# Fitting an antibody Fv to a Leptospira polyketide cyclase family protein

The target is a Leptospira protein of the polyketide cyclase/dehydrase and lipid transport family, possibly a single domain of it.

Target sequence: MIETKVETLIHKPITEVFSYVRNMLNQTSYNKSIHSVEAINPEATEYKIKIDLGIFHLNEIYKIDEVKENKLIIASCTANGMKFTDRYEFIEDGNHCHLVISDKMELNGLFKLSEGLVKMNLKSQMNENLQSLKKNIESISL

Starting Fv: VH: DVQLQESGPSLVKPSQTLSLTCSVTGDSVTSGDWSWIRKFPGNRLEYMGYVDDDGDSYYNPSLKSRISITRDTSKNQYYLDLNSVTTEDTATYYCANLDNQYWGQGTLVTVSA VL: DIVLTQSPATLSVTPGNSVSLSCRASQSVNQHLHWYQQKSHESPRLLIKYVSILESGIPSRFRGRGRGTRFRLSINSVETEDFGMYFCQQLDPYTATFGGGTKLEIK

The two are predicted to dock like this:
Amino acid sequence: MIETKVETLIHKPITEVFSYVRNMLNQTSYNKSIHSVEAINPEATEYKIKIDLGIFHLNEIYKIDEVKENKLIIASCTANGMKFTDRYEFIEDGNHCHLVISDKMELNGLFKLSEGLVKMNLKSQMNENLQSLKKNIESISL
Amino acid sequence: DVQLQESGPSLVKPSQTLSLTCSVTGDSVTSGDWSWIRKFPGNRLEYMGYVDDDGDSYYNPSLKSRISITRDTSKNQYYLDLNSVTTEDTATYYCANLDNQYWGQGTLVTVSA
Amino acid sequence: DIVLTQSPATLSVTPGNSVSLSCRASQSVNQHLHWYQQKSHESPRLLIKYVSILESGIPSRFRGRGRGTRFRLSINSVETEDFGMYFCQQLDPYTATFGGGTKLEIK
């Protein structure tokens, strides 16, 4: 089990931050690990994603499991030998948004051999992705 | 130091069960994944399966229901049983832990009438 | 089932020369492609893990590269201790597949 948490303050209203993050098509704009994202149902709650996690190249379904408007998004991906769950928490801070992103990853079977390689870089990579997300959102003109 | 040593018969008749033991010293069979791998006379390697740290076993689909890999935590050993062998099962059998790259020296098993 | 096809089956080389060994997968695989060496009367020895990461204690003359379905192991300036069998291995969560091997022998 690998657990990672990153957080930042985004200088935009919570509704703008939530809307940007809820649209999973935006992942390719800030997440270095995501090569492609495509909604596969009309509700846009299931996405076909191509993920590069270094030694893992996944082509799987990213599923939004829970949405609480302007508060919470929980999403997960299950692959053969791997499962991860992302938790996006949105906390209002005046006219700004405190965003907390948590990831919980399980490697199963023989893929457990790679746990050490994944652990070493995961938090740094998630921080980089979060800062890119922040930059993208704060650059949007209204 | 961790050592793995295969033991069992060197000759098995067709249709019998091939049974091998891997004795582990210096580490516990309850820690990590413990595999069986074989090398055929033509130098082809085949991964056969493993038993994990919880005692659950996973097998190469090509061996289907004729393989069993089990362990005995009190003896710190794990086992290979291969049912209904044919001459095509003649090979050098290795026990291994791939996570730590522990390998036994291998034991040749000949399947012959 | 994934099939790993190694070529050539036998490669003859004079020590000091460089060689490249090929491994081709029947379908696209993740970076879970590893290389083993096996000398006569020895157990397999891991050389390279995850396509390109050298296992501890392995000389830097060994290099791995590749992606998708095509992978290569290079040995720069082959030494006499390098002769033997070389196998690629693909790792799935609950099983593994080995290639047919390349025999590296003295010319």

The site combines a largely hydrophobic helical stretch (L110 to S114, and L117), the loop preceding it (N108, G109), a loop and strand (G54 to L58), and the loop residues N80 and G81. Numbering is sequential along each chain. Binder residues are marked VH or VL, and unmarked residues are the target's.

None of these binders has been made or assayed, so all structures and outcomes are predictions.

## Candidate 1: VH D33E and VL T95V

VH D33 grazes G109 and L110, and VL T95 grazes L110. Following these changes, the binder is predicted to bind more weakly. No reliable bound structure emerges. A longer acid may suit this nonpolar patch poorly, but neither change is isolated.

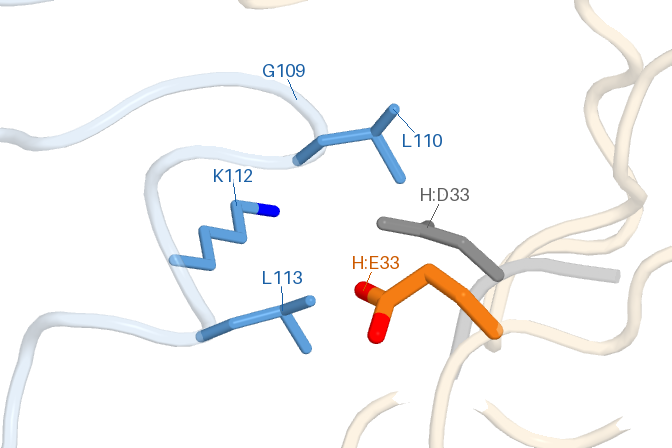
VH D33E near G109, L110, K112 and L113, with the old side chain gray, the new one orange and target residues blue. In every panel, a dashed line is a polar contact in that particular model; the discussion ignores those that don't recur across predictions.

## Candidate 2: VL Q31A and VL Y94L

VL Q31 lies against I55 and H57, and VL Y94 against G109. In predicted binding, this variant is severely impaired. Its placement is uncertain. Both changes remove polar groups and shrink contacting side chains, so either could be responsible.

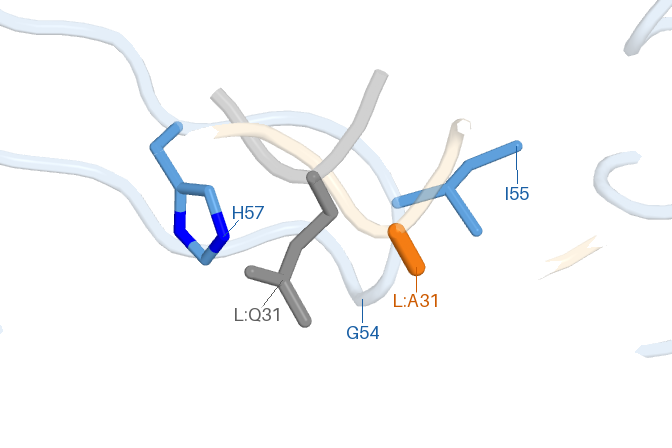
VL Q31A near G54, I55 and H57.

## Candidate 3: VL Y94F

This change removes only the hydroxyl from the ring that meets G109. With VL Y94F, the binder is expected to bind far less avidly. The model cannot place it dependably. The hydroxyl appears important, although the parent's contacts do not show why.

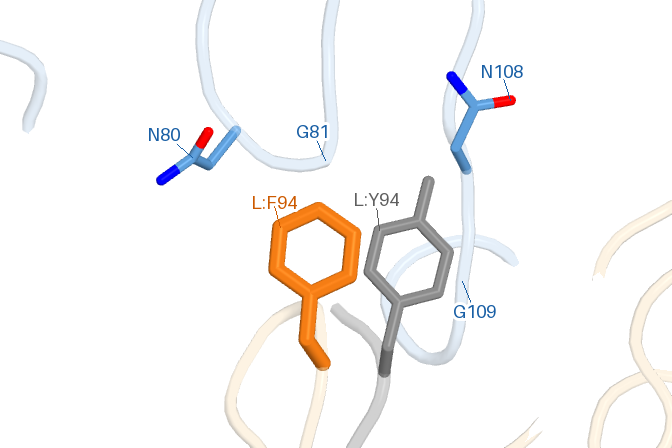
VL Y94F near N80, G81, N108 and G109.

## Candidate 4: VH D33N and VH L98I

VH D33 skims G109 and L110, while VH L98 just reaches L113. The pair greatly weakens computed binding. No trustworthy complex results. Asparagine remains polar and isoleucine branches closer to the backbone, but their effects cannot be separated.

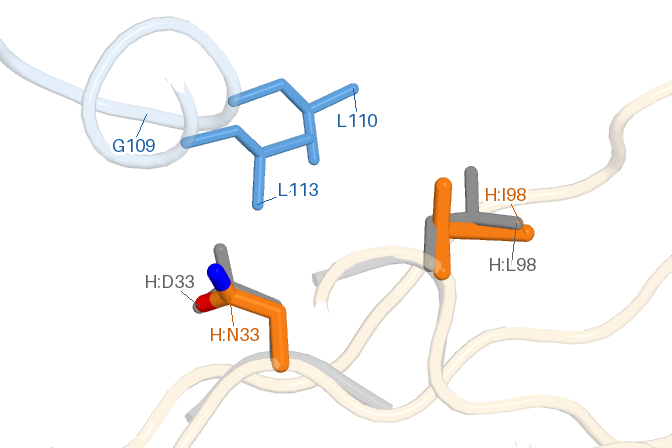
VH D33N and VH L98I near G109, L110 and L113, with the variant overlaid on the earlier design's pose.

## Candidate 5: VH D99Y and VL Y94N

VH D99 rests against L113, and VL Y94 against G109. The predicted outcome is a large loss of affinity. The binding geometry is again unresolved. Given candidate 3, losing the tyrosine could suffice, leaving the effect of VH D99Y unknown.

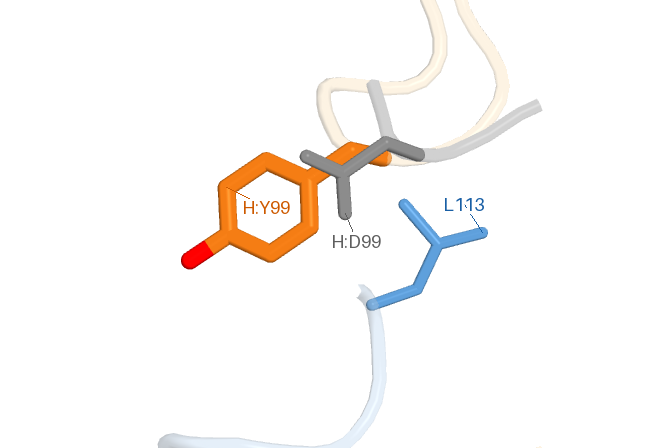
VH D99Y near L113.

## Candidate 6: VH D33L

Aspartate here makes only glancing contact with G109 and L110. Following VH D33L, the modelled binder holds the target more strongly. The leucine nestles against L110 and L113, and VH Y50 reaches G109, though VL L91 loses L110.

Leucine probably buries hydrophobic surface without the cost of stripping water from a polar group, consistent with the setbacks involving glutamate and asparagine. This candidate becomes the parent sequence.

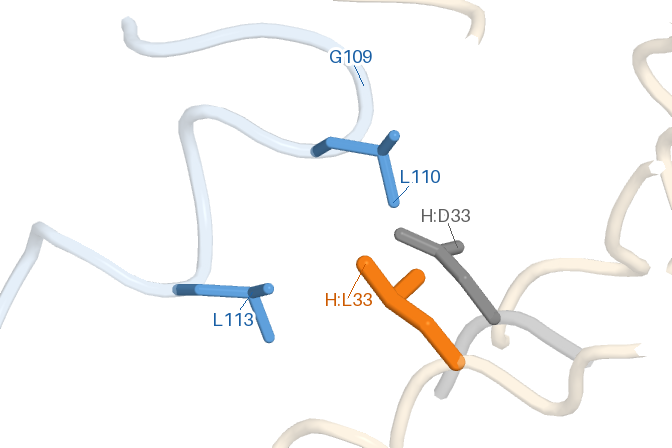
VH D33L near G109, L110 and L113.

## Candidate 7: VH L98A and VL Q31S

VH L98 brushes L113, and VL Q31 leans on I55 and H57. Binding is predicted to improve. VH A98 sits against L113, while VL S31 touches I55, forms a backbone-to-backbone hydrogen bond with it, and hydrogen-bonds to H57.

VL L91 regains L110, but VH L33 loses L113, VH Y47 loses L110, and VL Y50 loses its hydrogen bond to S114. Smaller side chains may permit a closer approach, though neither earns the credit alone. Both enter the parent sequence.

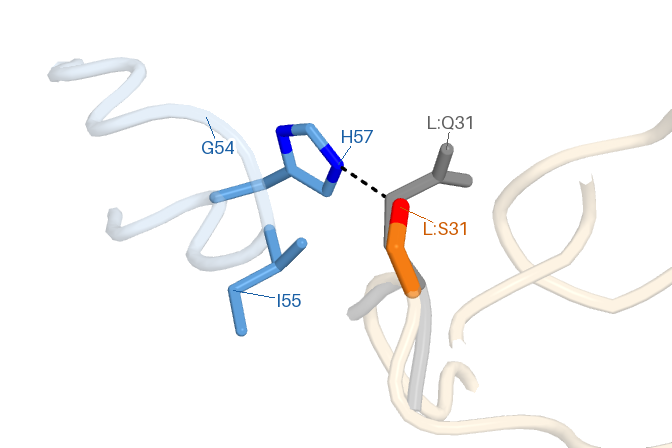
VL Q31S near G54, I55 and H57.

## Candidate 8: VH D99Q

The aspartate adjoins L113. With VH D99Q, the prediction is that the binder may well bind about as before. Glutamine keeps that contact, and VL H32 and VL Y50 gain hydrogen bonds to S114. The charge seems dispensable, and the added bonds bring no evident benefit. The parent sequence stays.

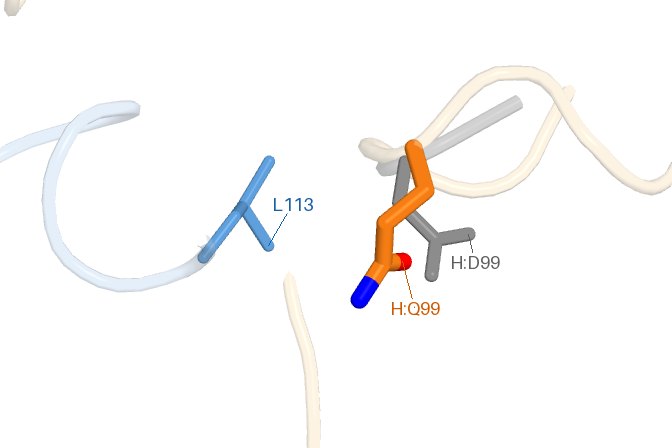
VH D99Q near L113.

## Candidate 9: VH D53Q and VL S31T

VH D53 forms a salt bridge with K112, and VL S31 hydrogen-bonds to I55 and H57. Together the changes weaken predicted binding. VH Q53 finds no lasting partner, while VL T31 still touches I55 and bonds to its backbone but loses H57. Either lost polar interaction could explain the decline.

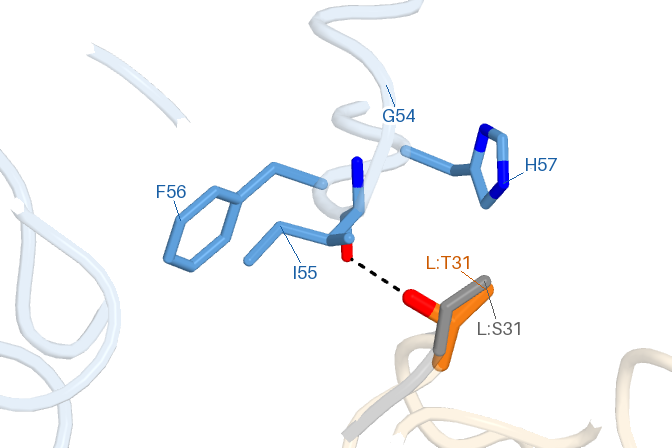
VL S31T near G54, I55, F56 and H57.

## Candidate 10: VL I53P and VL Y94L

VL I53 contacts L117, and VL Y94 contacts G109. The computed outcome is a loss of affinity. The proline makes no steady contact, and the leucine only grazes L110. Both ends of the helical stretch lose cover, a plausible cause that fits the earlier replacements of VL Y94.

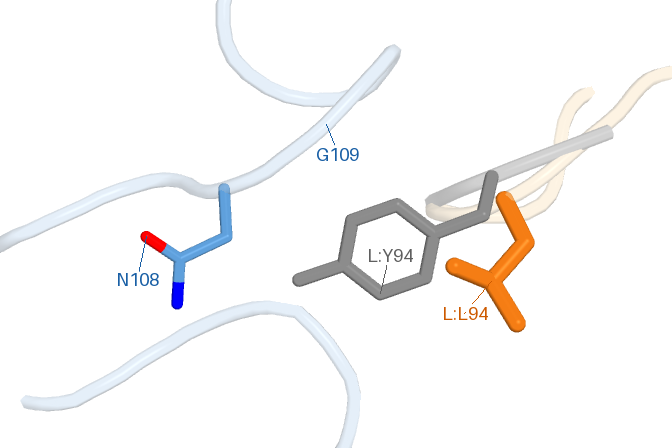
VL Y94L near N108 and G109.

## Candidate 11: VL Y50L and VL L91F

VL Y50 spans I55, S114 and L117, while VL L91 meets L110. Following these changes, the binder is expected to bind much more weakly. VL L50 retains only I55, and VL F91 touches L110 and F111. VL H32 gains a hydrogen bond to the I55 backbone as VL S31 loses its own. Leucine may be too short to bridge loop and helix, though crowding by phenylalanine could contribute.

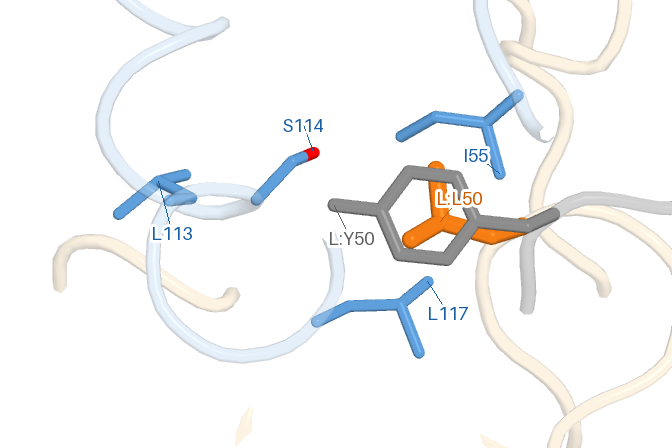
VL Y50L near I55, L113, S114 and L117.

## Candidate 12: VL S31Q and VL H32F

VL S31 bonds to I55 and H57, and VL H32 lies against F56 and F111. Predicted binding is essentially unchanged. VL Q31 keeps the backbone bond to I55 and touches H57 without hydrogen-bonding to it. VL F32 contacts I55, F56, F111 and S114. Broader ring contact may offset the lost bond, or both changes may be neutral. Neither is kept.

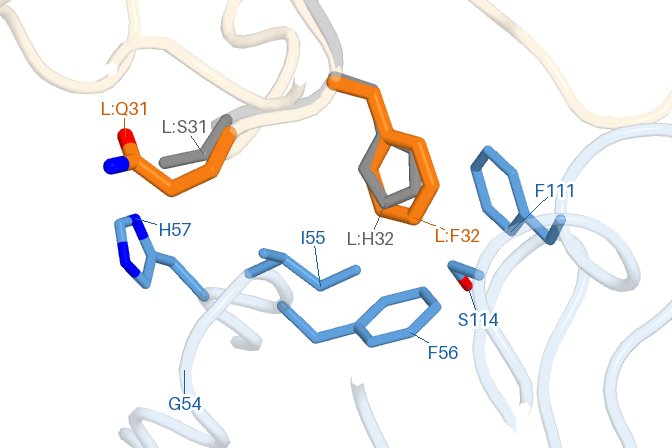
VL H32F and VL S31Q near G54, I55, F56, H57, F111 and S114.

## Candidate 13: VH Y50F and VL N30M

VH Y50 abuts L110, and VL N30 hydrogen-bonds to the H57 backbone. With this pair, the model suggests that the binder may well bind more avidly. VH F50 covers G109 and L110, and VL M30 lies along F56 and H57. VH Y47 recovers L110, and VL Y94 reaches N108.

Both changes trade polarity for hydrophobic contact, which probably suits these surfaces, although their shares are unknown. Both join the parent sequence.

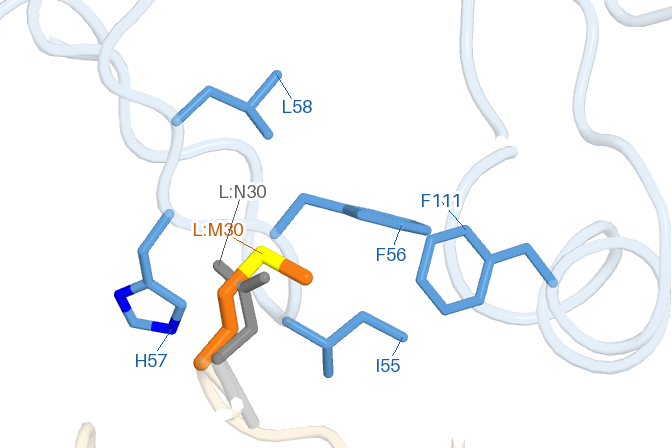
VL N30M near I55, F56, H57, L58 and F111.

## Candidate 14: VL H32F and VL P93T

VL H32 now bonds to the I55 backbone and touches I55, F56 and F111. VL P93 fits against N80, G81 and F111, with a backbone-to-backbone hydrogen bond to L110. The changes sharply weaken predicted binding. No dependable complex is obtained.

Since VL H32F was tolerated in candidate 12, suspicion falls on losing the proline, which may hold its loop in shape. The background differs, however, and the histidine's hydrogen bond could also matter.

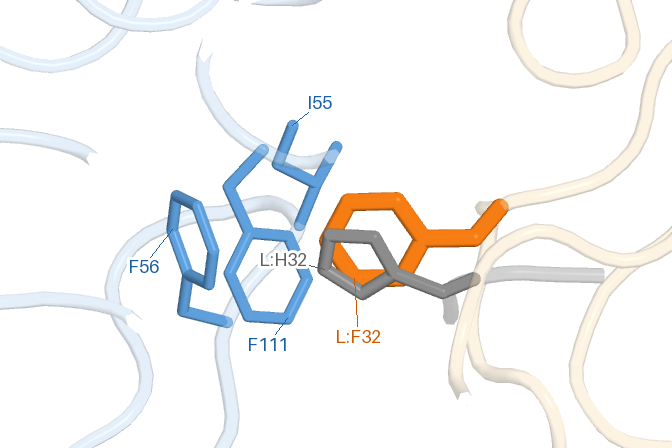
VL H32F near I55, F56 and F111.

## What the target asks of a binder

Candidate 13 is the best overall, carrying VH D33L, VH Y50F, VH L98A, VL N30M and VL Q31S. Its interface is confidently modelled, and its predicted binding far exceeds that of the starting Fv.

Final Fv: VH: DVQLQESGPSLVKPSQTLSLTCSVTGDSVTSGLWSWIRKFPGNRLEYMGFVDDDGDSYYNPSLKSRISITRDTSKNQYYLDLNSVTTEDTATYYCANADNQYWGQGTLVTVSA VL: DIVLTQSPATLSVTPGNSVSLSCRASQSVMSHLHWYQQKSHESPRLLIKYVSILESGIPSRFRGRGRGTRFRLSINSVETEDFGMYFCQQLDPYTATFGGGTKLEIK

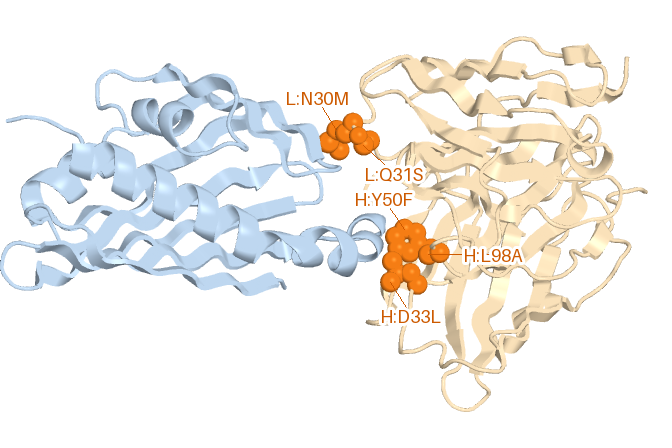
The final complex, with the target pale blue, the binder pale orange and side chains that differ from the start as orange spheres.

The predictions favor hydrophobic cover for the helix: VH L33, VH Y47, VH F50 and VL L91 around L110, a small VH A98 at L113, and VL Y50 and VL I53 at L117. Among the gains, only VH D33L is demonstrated alone. VH position 99 accepts aspartate or glutamine.

Along I55 to H57, they favor nonpolar VL M30, small hydrogen-bonding VL S31 and a ring at VL position 32. Salt bridges flank the site, from VH D53 to K112 and from framework VL R67 to D52.

They argue against polar residues at VH position 33, against disturbing VL P93 or shortening VL Y50, and most clearly against replacing VL Y94, where even losing the hydroxyl carries a large predicted cost.